Scientist: A methionine on a target loop sits against the binder's aromatic side chains at this site. The target is a CENP-V/GFA domain-containing protein from Bdelloidea, and the design is a 64-residue minibinder.

Target sequence: MDFIVGKCLCEQISISITKEAYGATDRTYVCHCKNCRQCGGSLSAVAVIVPISAIQITGEPKMYQDGETDSGTVIQRAFCSNCGSQLYTTSPTMPGVKIIKLGLFDDIPKPSMELYCKERPSWEKPIDGTKQFHAMPTRQS

Starting binder: GPDDYDSEEATRAFFESMAKLMAELLEEYIKQKGDKVTPEDIEEFIQNFLQFLQDHFGLPFENQ

Predicted starting complex, target first:
């Protein structure tokens, strides 16, 4: 089983993802929303949705309990308490997945989609070839 | 235009990817439960997956 490894800035925490899950570009996205910018201190987050069966973690992530959701569900945001690197998010409603921050990795696959494009700074261009959403994908309701 | 947003094709591709993910996760869930899985367990799993989409992606899109 081949793994791709990402590490926090101080290298105390490592996240290994199977090569198959790491390359799942249909589950890889850029999010421009304010929360993603605040969490990472950056202009966007680049992330991949990964089944936990494809993940191995070494070290001790610290969790921020984020209860500011429309549903009242507490989302956990994992980070390194020593260096502050953002690692992943997880939810108690679906413990079988983690949303992994791709900034931890060296060879980042091209995302297939951009979310919250309405919050992208006017001077930043879209990534060529992505599916673009003003906010989130929505079903006809 | 060159910056088409929220196209029907892109939206369909997203939900197809999420349906595939849900199916993969459900298969693993059933393997873990073995012959103890019930129709009610499966229904609960599906509702939890929809809640996950709502919490992380705003689906369904209403937020009142």
């Amino acid at each position: 089983m081949d793994f791709i490894v990402g590490k926090c800035l101080c290298e105390q925490i490592s996240i290994s993802i199977t090569k198959e899950a790491y390359g799942a570009t249909d589950r890889t996205y850029v999010c421009h929303c304010k929360n993603c910018r605040q969490c990472g201190g950056s202009l966007s987050a680049v992330a991949v949705i990964v089944p936990i069966s494809a993940i191995q973690i070494t070290g001790e992530p610290k969790m921020y309990q984020d209860g500011e959701t429309d549903s009242g569900t507490v989302i956990q945001r994992a980070f390194c308490s020593n260096c502050g690197s953002q690692l992943y998010t997880t939810s108690p409603t679906m413990p079988g997945v983690k949303i992994i921050k791709l900034g931890l990795f060296d060879d980042i696959p091209k995302p297939s989609m951009e979310l919250y494009c309405k919050e992208r700074p006017s001077w930043e261009k879209p990534i060529d070839g992505t599916k673009q959403f003003h906010a989130m994908p929505t079903r006809q309701s | 235009g060159p910056d088409d947003y929220d196209s029907e094709e892109a939206t369909r591709a997203f939900f197809e990817s999420m349906a595939k993910l849900m199916a993969e996760l459900l298969e693993e869930y059933i393997k873990q439960k073995g012959d103890k899985v019930t129709p009610e367990d499966i229904e609960e799993f599906i509702q939890n997956f929809l809640q996950f989409l709502q919490d992380h992606f705003g689906l369904p899109f209403e937020n009142q």

How do they fit together?

Colleague: Every structure and effect here comes from computational prediction, and none is measured. That methionine is the target's M94, met by F45, F49 and F52 from the binder's second helix. The first helix runs past target K131, M113, P137, D26 and R27, while the loop before it lies along target Q132 to H134. Each mutant is compared with the parent, meaning the best design so far, and its changes are kept only if it comes out ahead.

Scientist: What happens with D6L/F49V in the binder?

Colleague: Predicted affinity falls sharply. In the parent, loop residue D6 hydrogen-bonds to target Q132 and H134, and F49 rests against target M94. The mutant cannot be placed reliably, so its contacts are unknown. Leucine cannot make side-chain hydrogen bonds and valine has less reach than phenylalanine, so either change could be responsible.

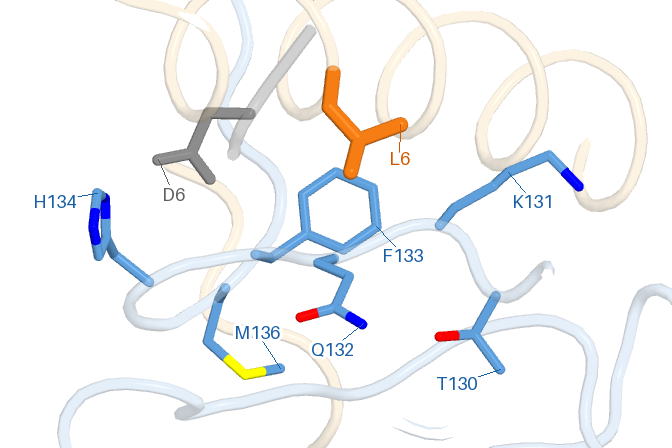
D6L laid onto the parent's pose near target Q132, F133 and H134, with the old side chain gray, the new one orange and target residues blue. Throughout, dashed lines are the polar contacts of just the one model drawn; the text counts only contacts that most of the models share.

Scientist: What about F14I, in the first helix?

Colleague: It is predicted to weaken binding. F14 lies against target M113 and P137, whereas isoleucine keeps M113 and trades P137 for F133. The binder's neighboring F15 loses P137 too, which suggests that the broad ring helps seat this helix against the target loop.

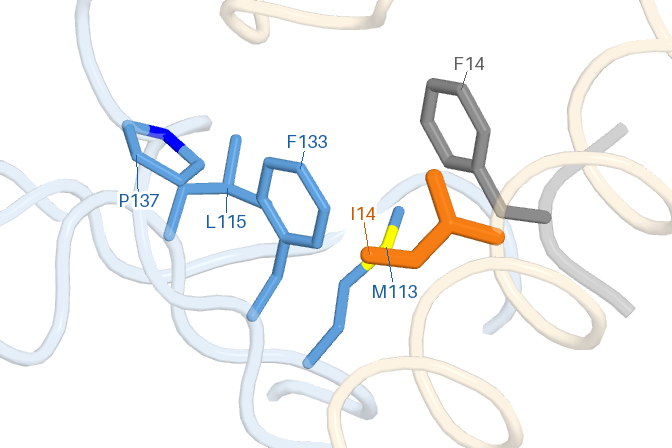
F14I among target M113, F133 and P137.

Scientist: And F52E, in the second helix?

Colleague: That mutant comes out behind in the prediction. F52 sits on a hydrophobic patch formed by target M94, V97 and I99. Glutamate keeps M94 but leaves V97 and I99 for T93 and P95. A carboxylate is probably a poor match for that greasy surface.

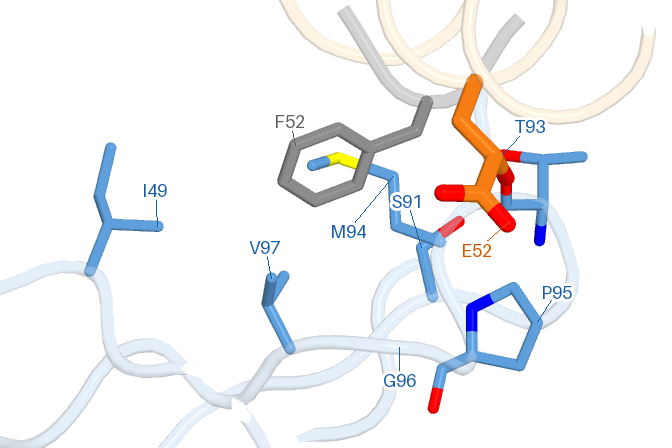
F52E beside target T93, M94, P95 and V97.

Scientist: How does A10Y/F45I fare?

Colleague: Predicted affinity is about the same. In the first helix, tyrosine keeps alanine's contacts with target K131 and F133 and adds Q132, while I45 still reaches target M94. The binder shifts, making some contacts and breaking others, so gains and losses may cancel.

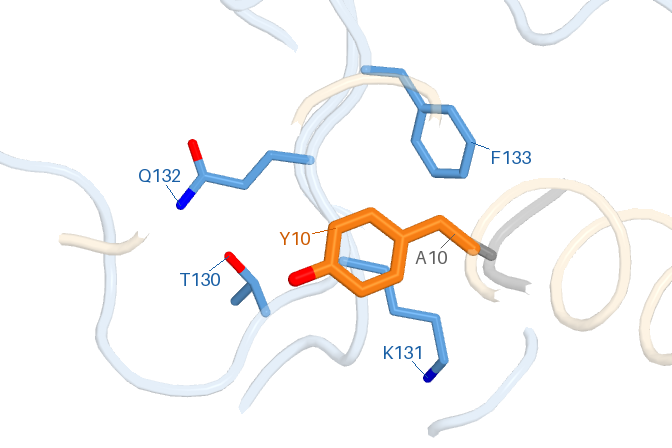
A10Y alongside target K131, Q132 and F133.

Scientist: What does F52Y do?

Colleague: Predicted affinity decreases. Tyrosine retains target M94, V97 and I99 and also touches S91, so the local contacts don't explain the loss. Its hydroxyl may be partly buried without a hydrogen bond to compensate.

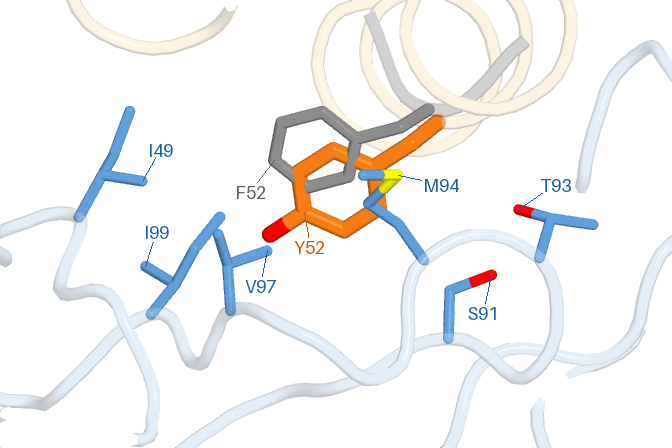
F52Y with target S91, M94, V97 and I99.

Scientist: And the pair A10V/N63Q?

Colleague: It is computed to be unfavorable. Valine meets target K131 and F133 as alanine does, and loop position 63 has no lasting contact with either side chain. However, hydrogen bonds from binder D6 to target H134 and from binder S17 to target D26 disappear. Branched valine might disturb the helix, though its effect isn't isolated.

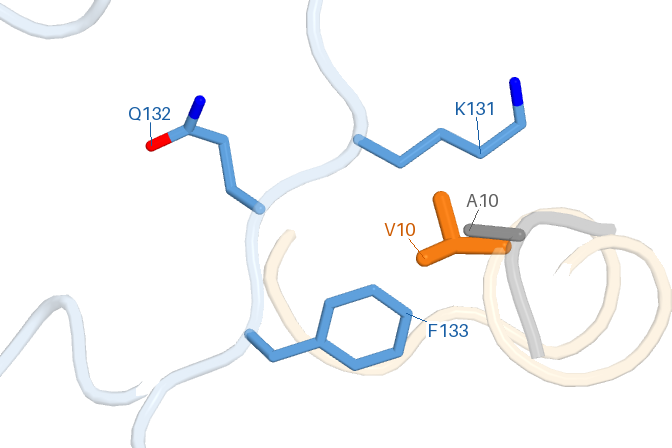
A10V next to target K131, Q132 and F133.

Scientist: What about H56Y, in the second helix?

Colleague: It comes out level in the prediction. Histidine touches target I99; tyrosine keeps that, reaches T89 and hydrogen-bonds to Y29. A new hydrogen bond may only repay the cost of taking its partners out of water.

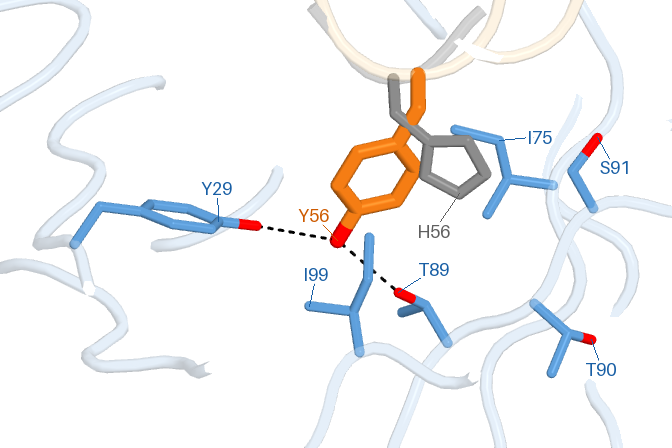
H56Y among target Y29, T89 and I99.

Scientist: And S17A/H56E?

Colleague: Predicted affinity hardly moves. In the first helix, alanine gives up serine's hydrogen bond to target D26 but stays against it, and glutamate touches target I99 as histidine does. Neither original side chain appears essential, unless opposing effects cancel.

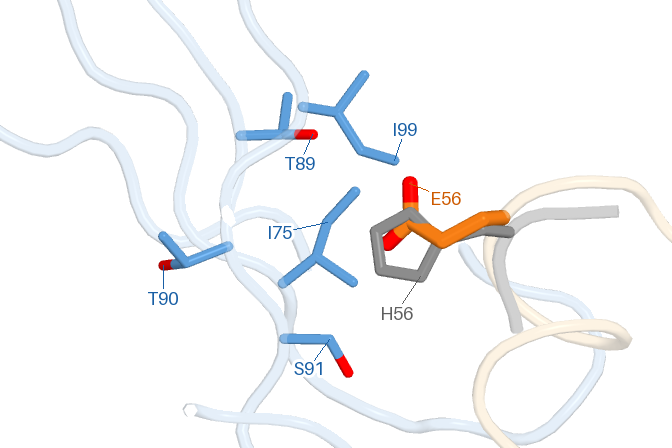
H56E near target I75, T89 and I99.

Scientist: How does F49M compare?

Colleague: Predicted binding is essentially unchanged. Flexible methionine keeps the ring's contact with target M94 and extends to target I49 and V97. Meanwhile binder L25 loses M94, so the packing may simply be redistributed. The starting design is still the parent.

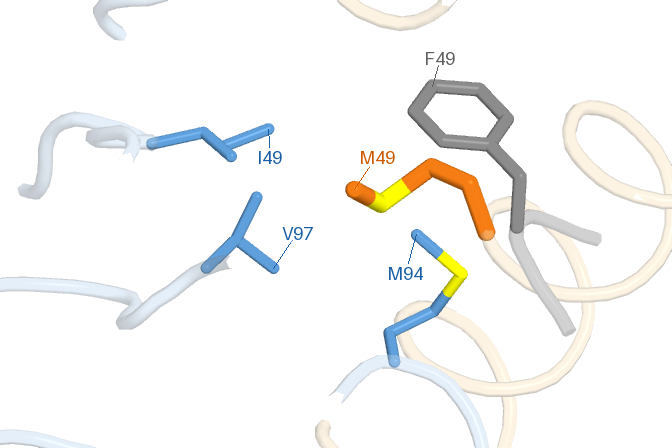
F49M by target I49, M94 and V97, with the old binder laid onto the new pose.

Scientist: What happens with F52W/L59V?

Colleague: Predicted affinity rises, and this mutant becomes the parent. Tryptophan holds target M94, V97 and I99 and adds I49, plausibly because its larger ring covers more of the hydrophobic patch. Loop position 59 only grazes target P137 before and after. The contacts point toward W52, but this pair alone cannot assign the credit.

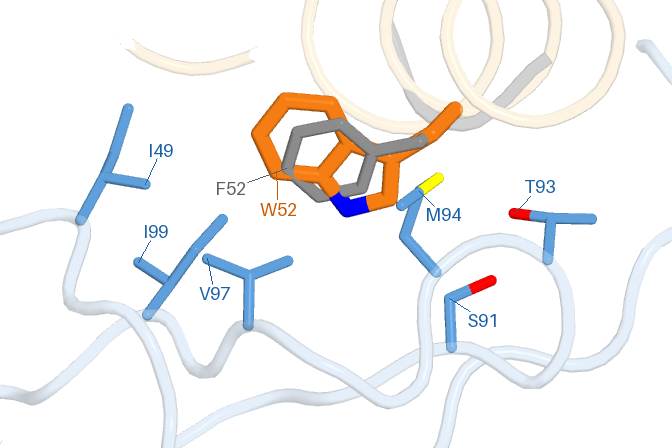
F52W against target I49, M94, V97 and I99.

Scientist: And H56M on that parent?

Colleague: It is predicted to strengthen binding, so it is carried forward too. In this background histidine touches target I75, S91 and I99, while methionine touches I75, T89 and I99. Next door, binder F57 gains target I99 and a backbone hydrogen bond to Y116. A flexible nonpolar chain may fit between those isoleucines better than the more polar alternatives, although tyrosine and glutamate are judged on the earlier parent.

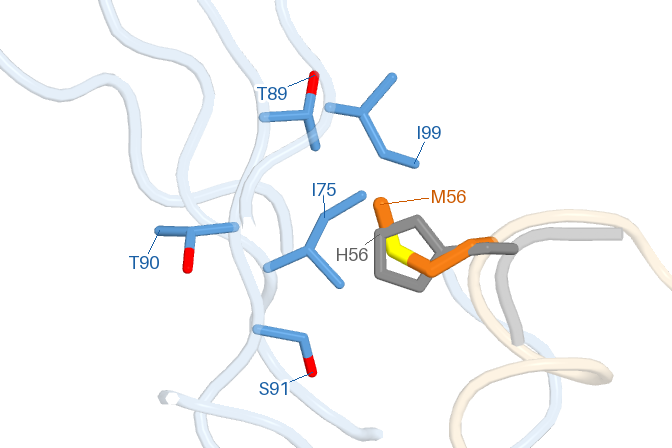
H56M among target I75, T89, S91 and I99.

Scientist: What about N48S/F57W, both in the second helix?

Colleague: Predicted affinity falls. N48 rests on target T93, whereas serine only brushes T93 and M94. Tryptophan keeps F57's packing against target Y29, I49, I99, L115 and M136, but the backbone hydrogen bond to Y116 is gone. The ring may be too bulky for this pocket, or serine too short for its surface.

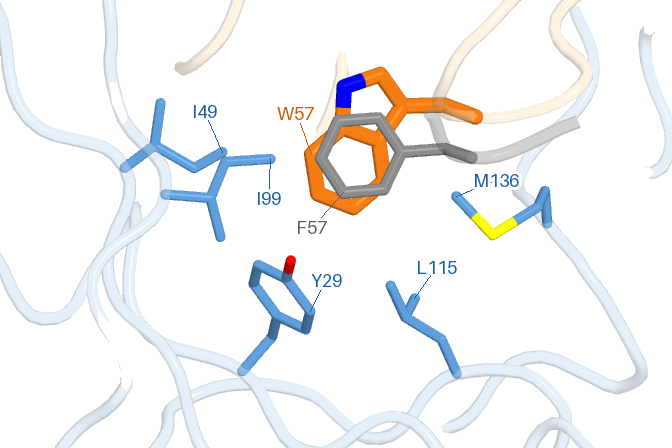
F57W surrounded by target Y29, I49, I99, L115 and M136.

Scientist: How does E16T/E28M fare?

Colleague: It ties with the parent in the prediction. Neither first-helix glutamate engages the target consistently, and nor does the threonine. Methionine reaches target S53, a contact probably too peripheral to matter much.

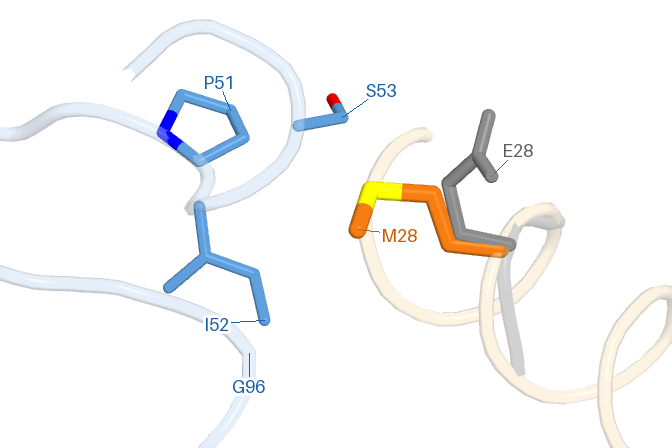
E28M near target P51, I52 and S53.

Scientist: And S17A by itself?

Colleague: Predicted affinity holds steady. Alanine again stays against target D26 without serine's hydrogen bond. With the change isolated, that bond looks dispensable, perhaps because water serves the aspartate equally well.

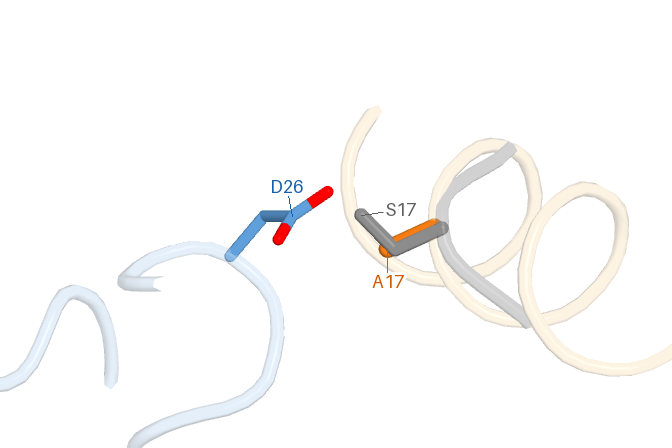
S17A beside target D26.

Scientist: What does R12E/Q54R do?

Colleague: It is computed to be about neutral. Position 12, in the first helix, has no stable target partner either way. In the second, arginine reaches target D70, which glutamine does not, but no salt bridge appears. Binder Q51 gains a hydrogen bond to D70 while binder D55 loses its bond to target T73, possibly an even trade.

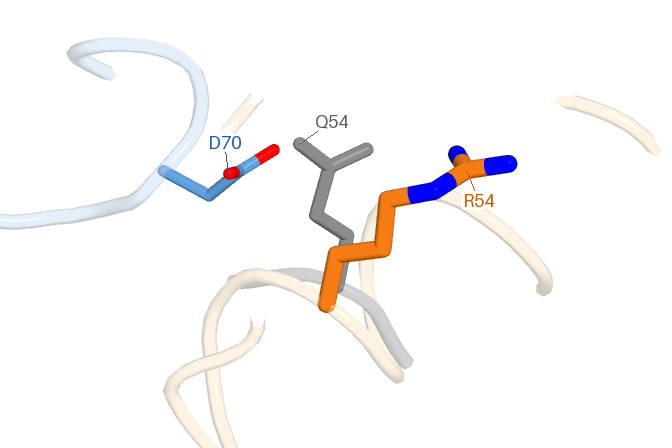
Q54R beside target D70.

Scientist: What about W52F, with V59 and M56 still in place?

Colleague: Predicted affinity decreases. Phenylalanine keeps target M94, V97 and I99 and touches S91, but gives up I49, and binder F57 loses target I99. This isolates position 52, where tryptophan itself is favored in this parent, probably for its reach across the patch.

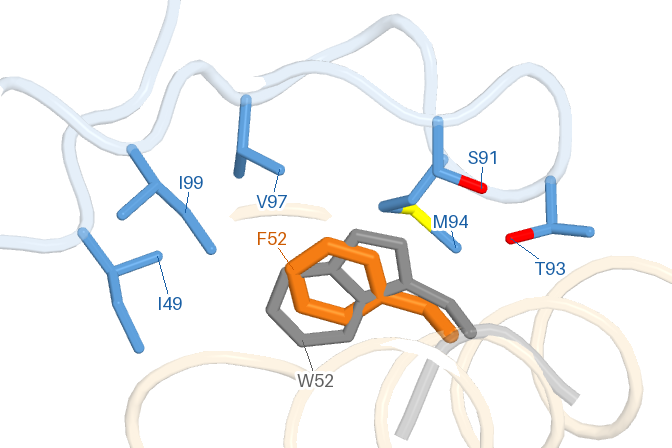
W52F with target I49, S91, M94, V97 and I99.

Scientist: And D6N/F14V?

Colleague: That mutant comes out far behind in the prediction. Asparagine only skims target Q132, F133 and H134, without aspartate's hydrogen bonds to the target backbone. Valine keeps target M113 and picks up F133, but loses M136 and P137. Both changes seem to loosen the hold on the same target loop, and their shares can't be separated.

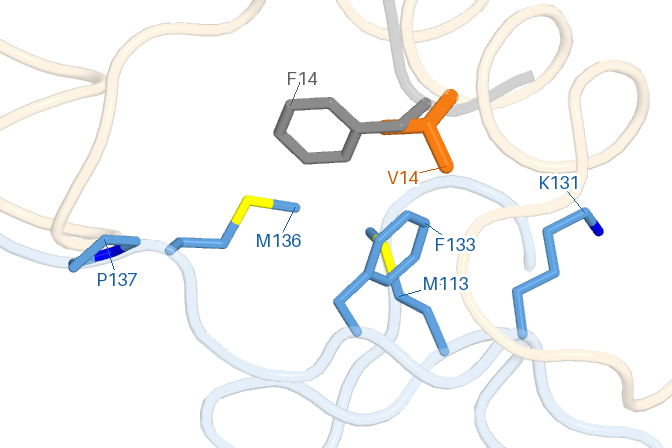
F14V among target M113, F133, M136 and P137.

Scientist: How does N48V compare?

Colleague: The change is computed to be unfavorable. Valine keeps asparagine's contact with target T93 and adds M94, so the contacts offer no clear explanation. Valine's modest tendency to form helices is one possibility.

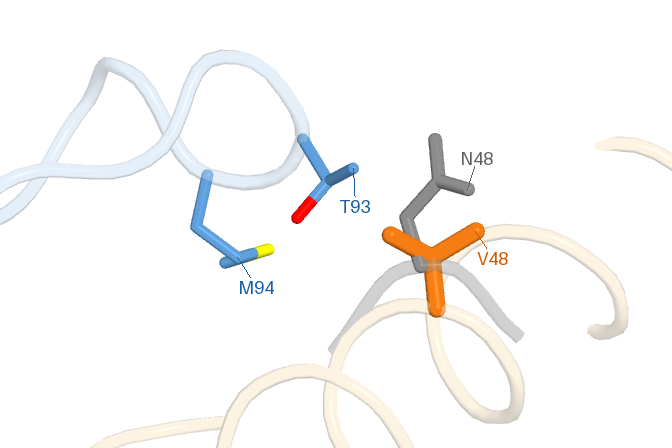
N48V next to target T93 and M94.

Scientist: Which design is best overall?

Colleague: The one carrying F52W/H56M/L59V, which comes out far ahead of the start in the prediction and has a confidently modelled interface.

Final binder: GPDDYDSEEATRAFFESMAKLMAELLEEYIKQKGDKVTPEDIEEFIQNFLQWLQDMFGVPFENQ

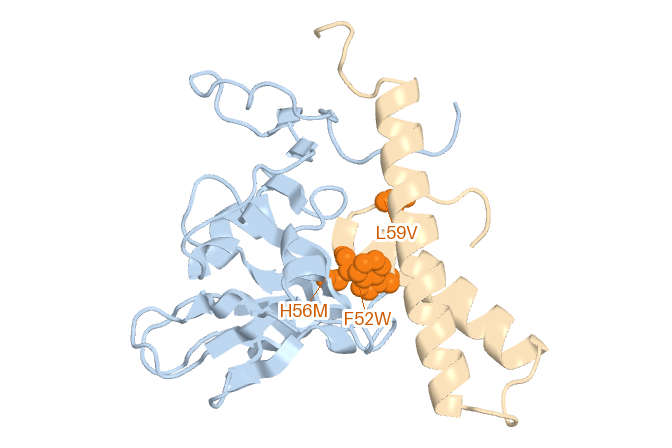
The whole final complex, with the target pale blue, the binder pale orange and the side chains of F52W/H56M/L59V as orange spheres.

Scientist: So what does this target want from a binder?

Colleague: The predictions favor well-fitted hydrophobic side chains along the second helix. That means tryptophan at 52 across target I49, M94, V97 and I99, methionine at 56 against target I75, T89 and I99, and phenylalanine retained at 57 by target Y29, L115 and M136. They also favor a firm hold on the target loop from Q132 to P137, through an aromatic ring at binder position 14 and probably a hydrogen-bonding aspartate at 6. The evidence for positions 6 and 57 comes only from paired changes, and V59 has no demonstrated benefit of its own.

In the binder, the predictions argue against glutamate or tyrosine at 52, smaller branched side chains at 14, and valine in place of asparagine at 48. They tolerate alanine at 17 and methionine at 49. Extra contacts at the rim, with target S53 or D70, bring no evident gain in predicted affinity, so the fit within the hydrophobic patch deserves attention first.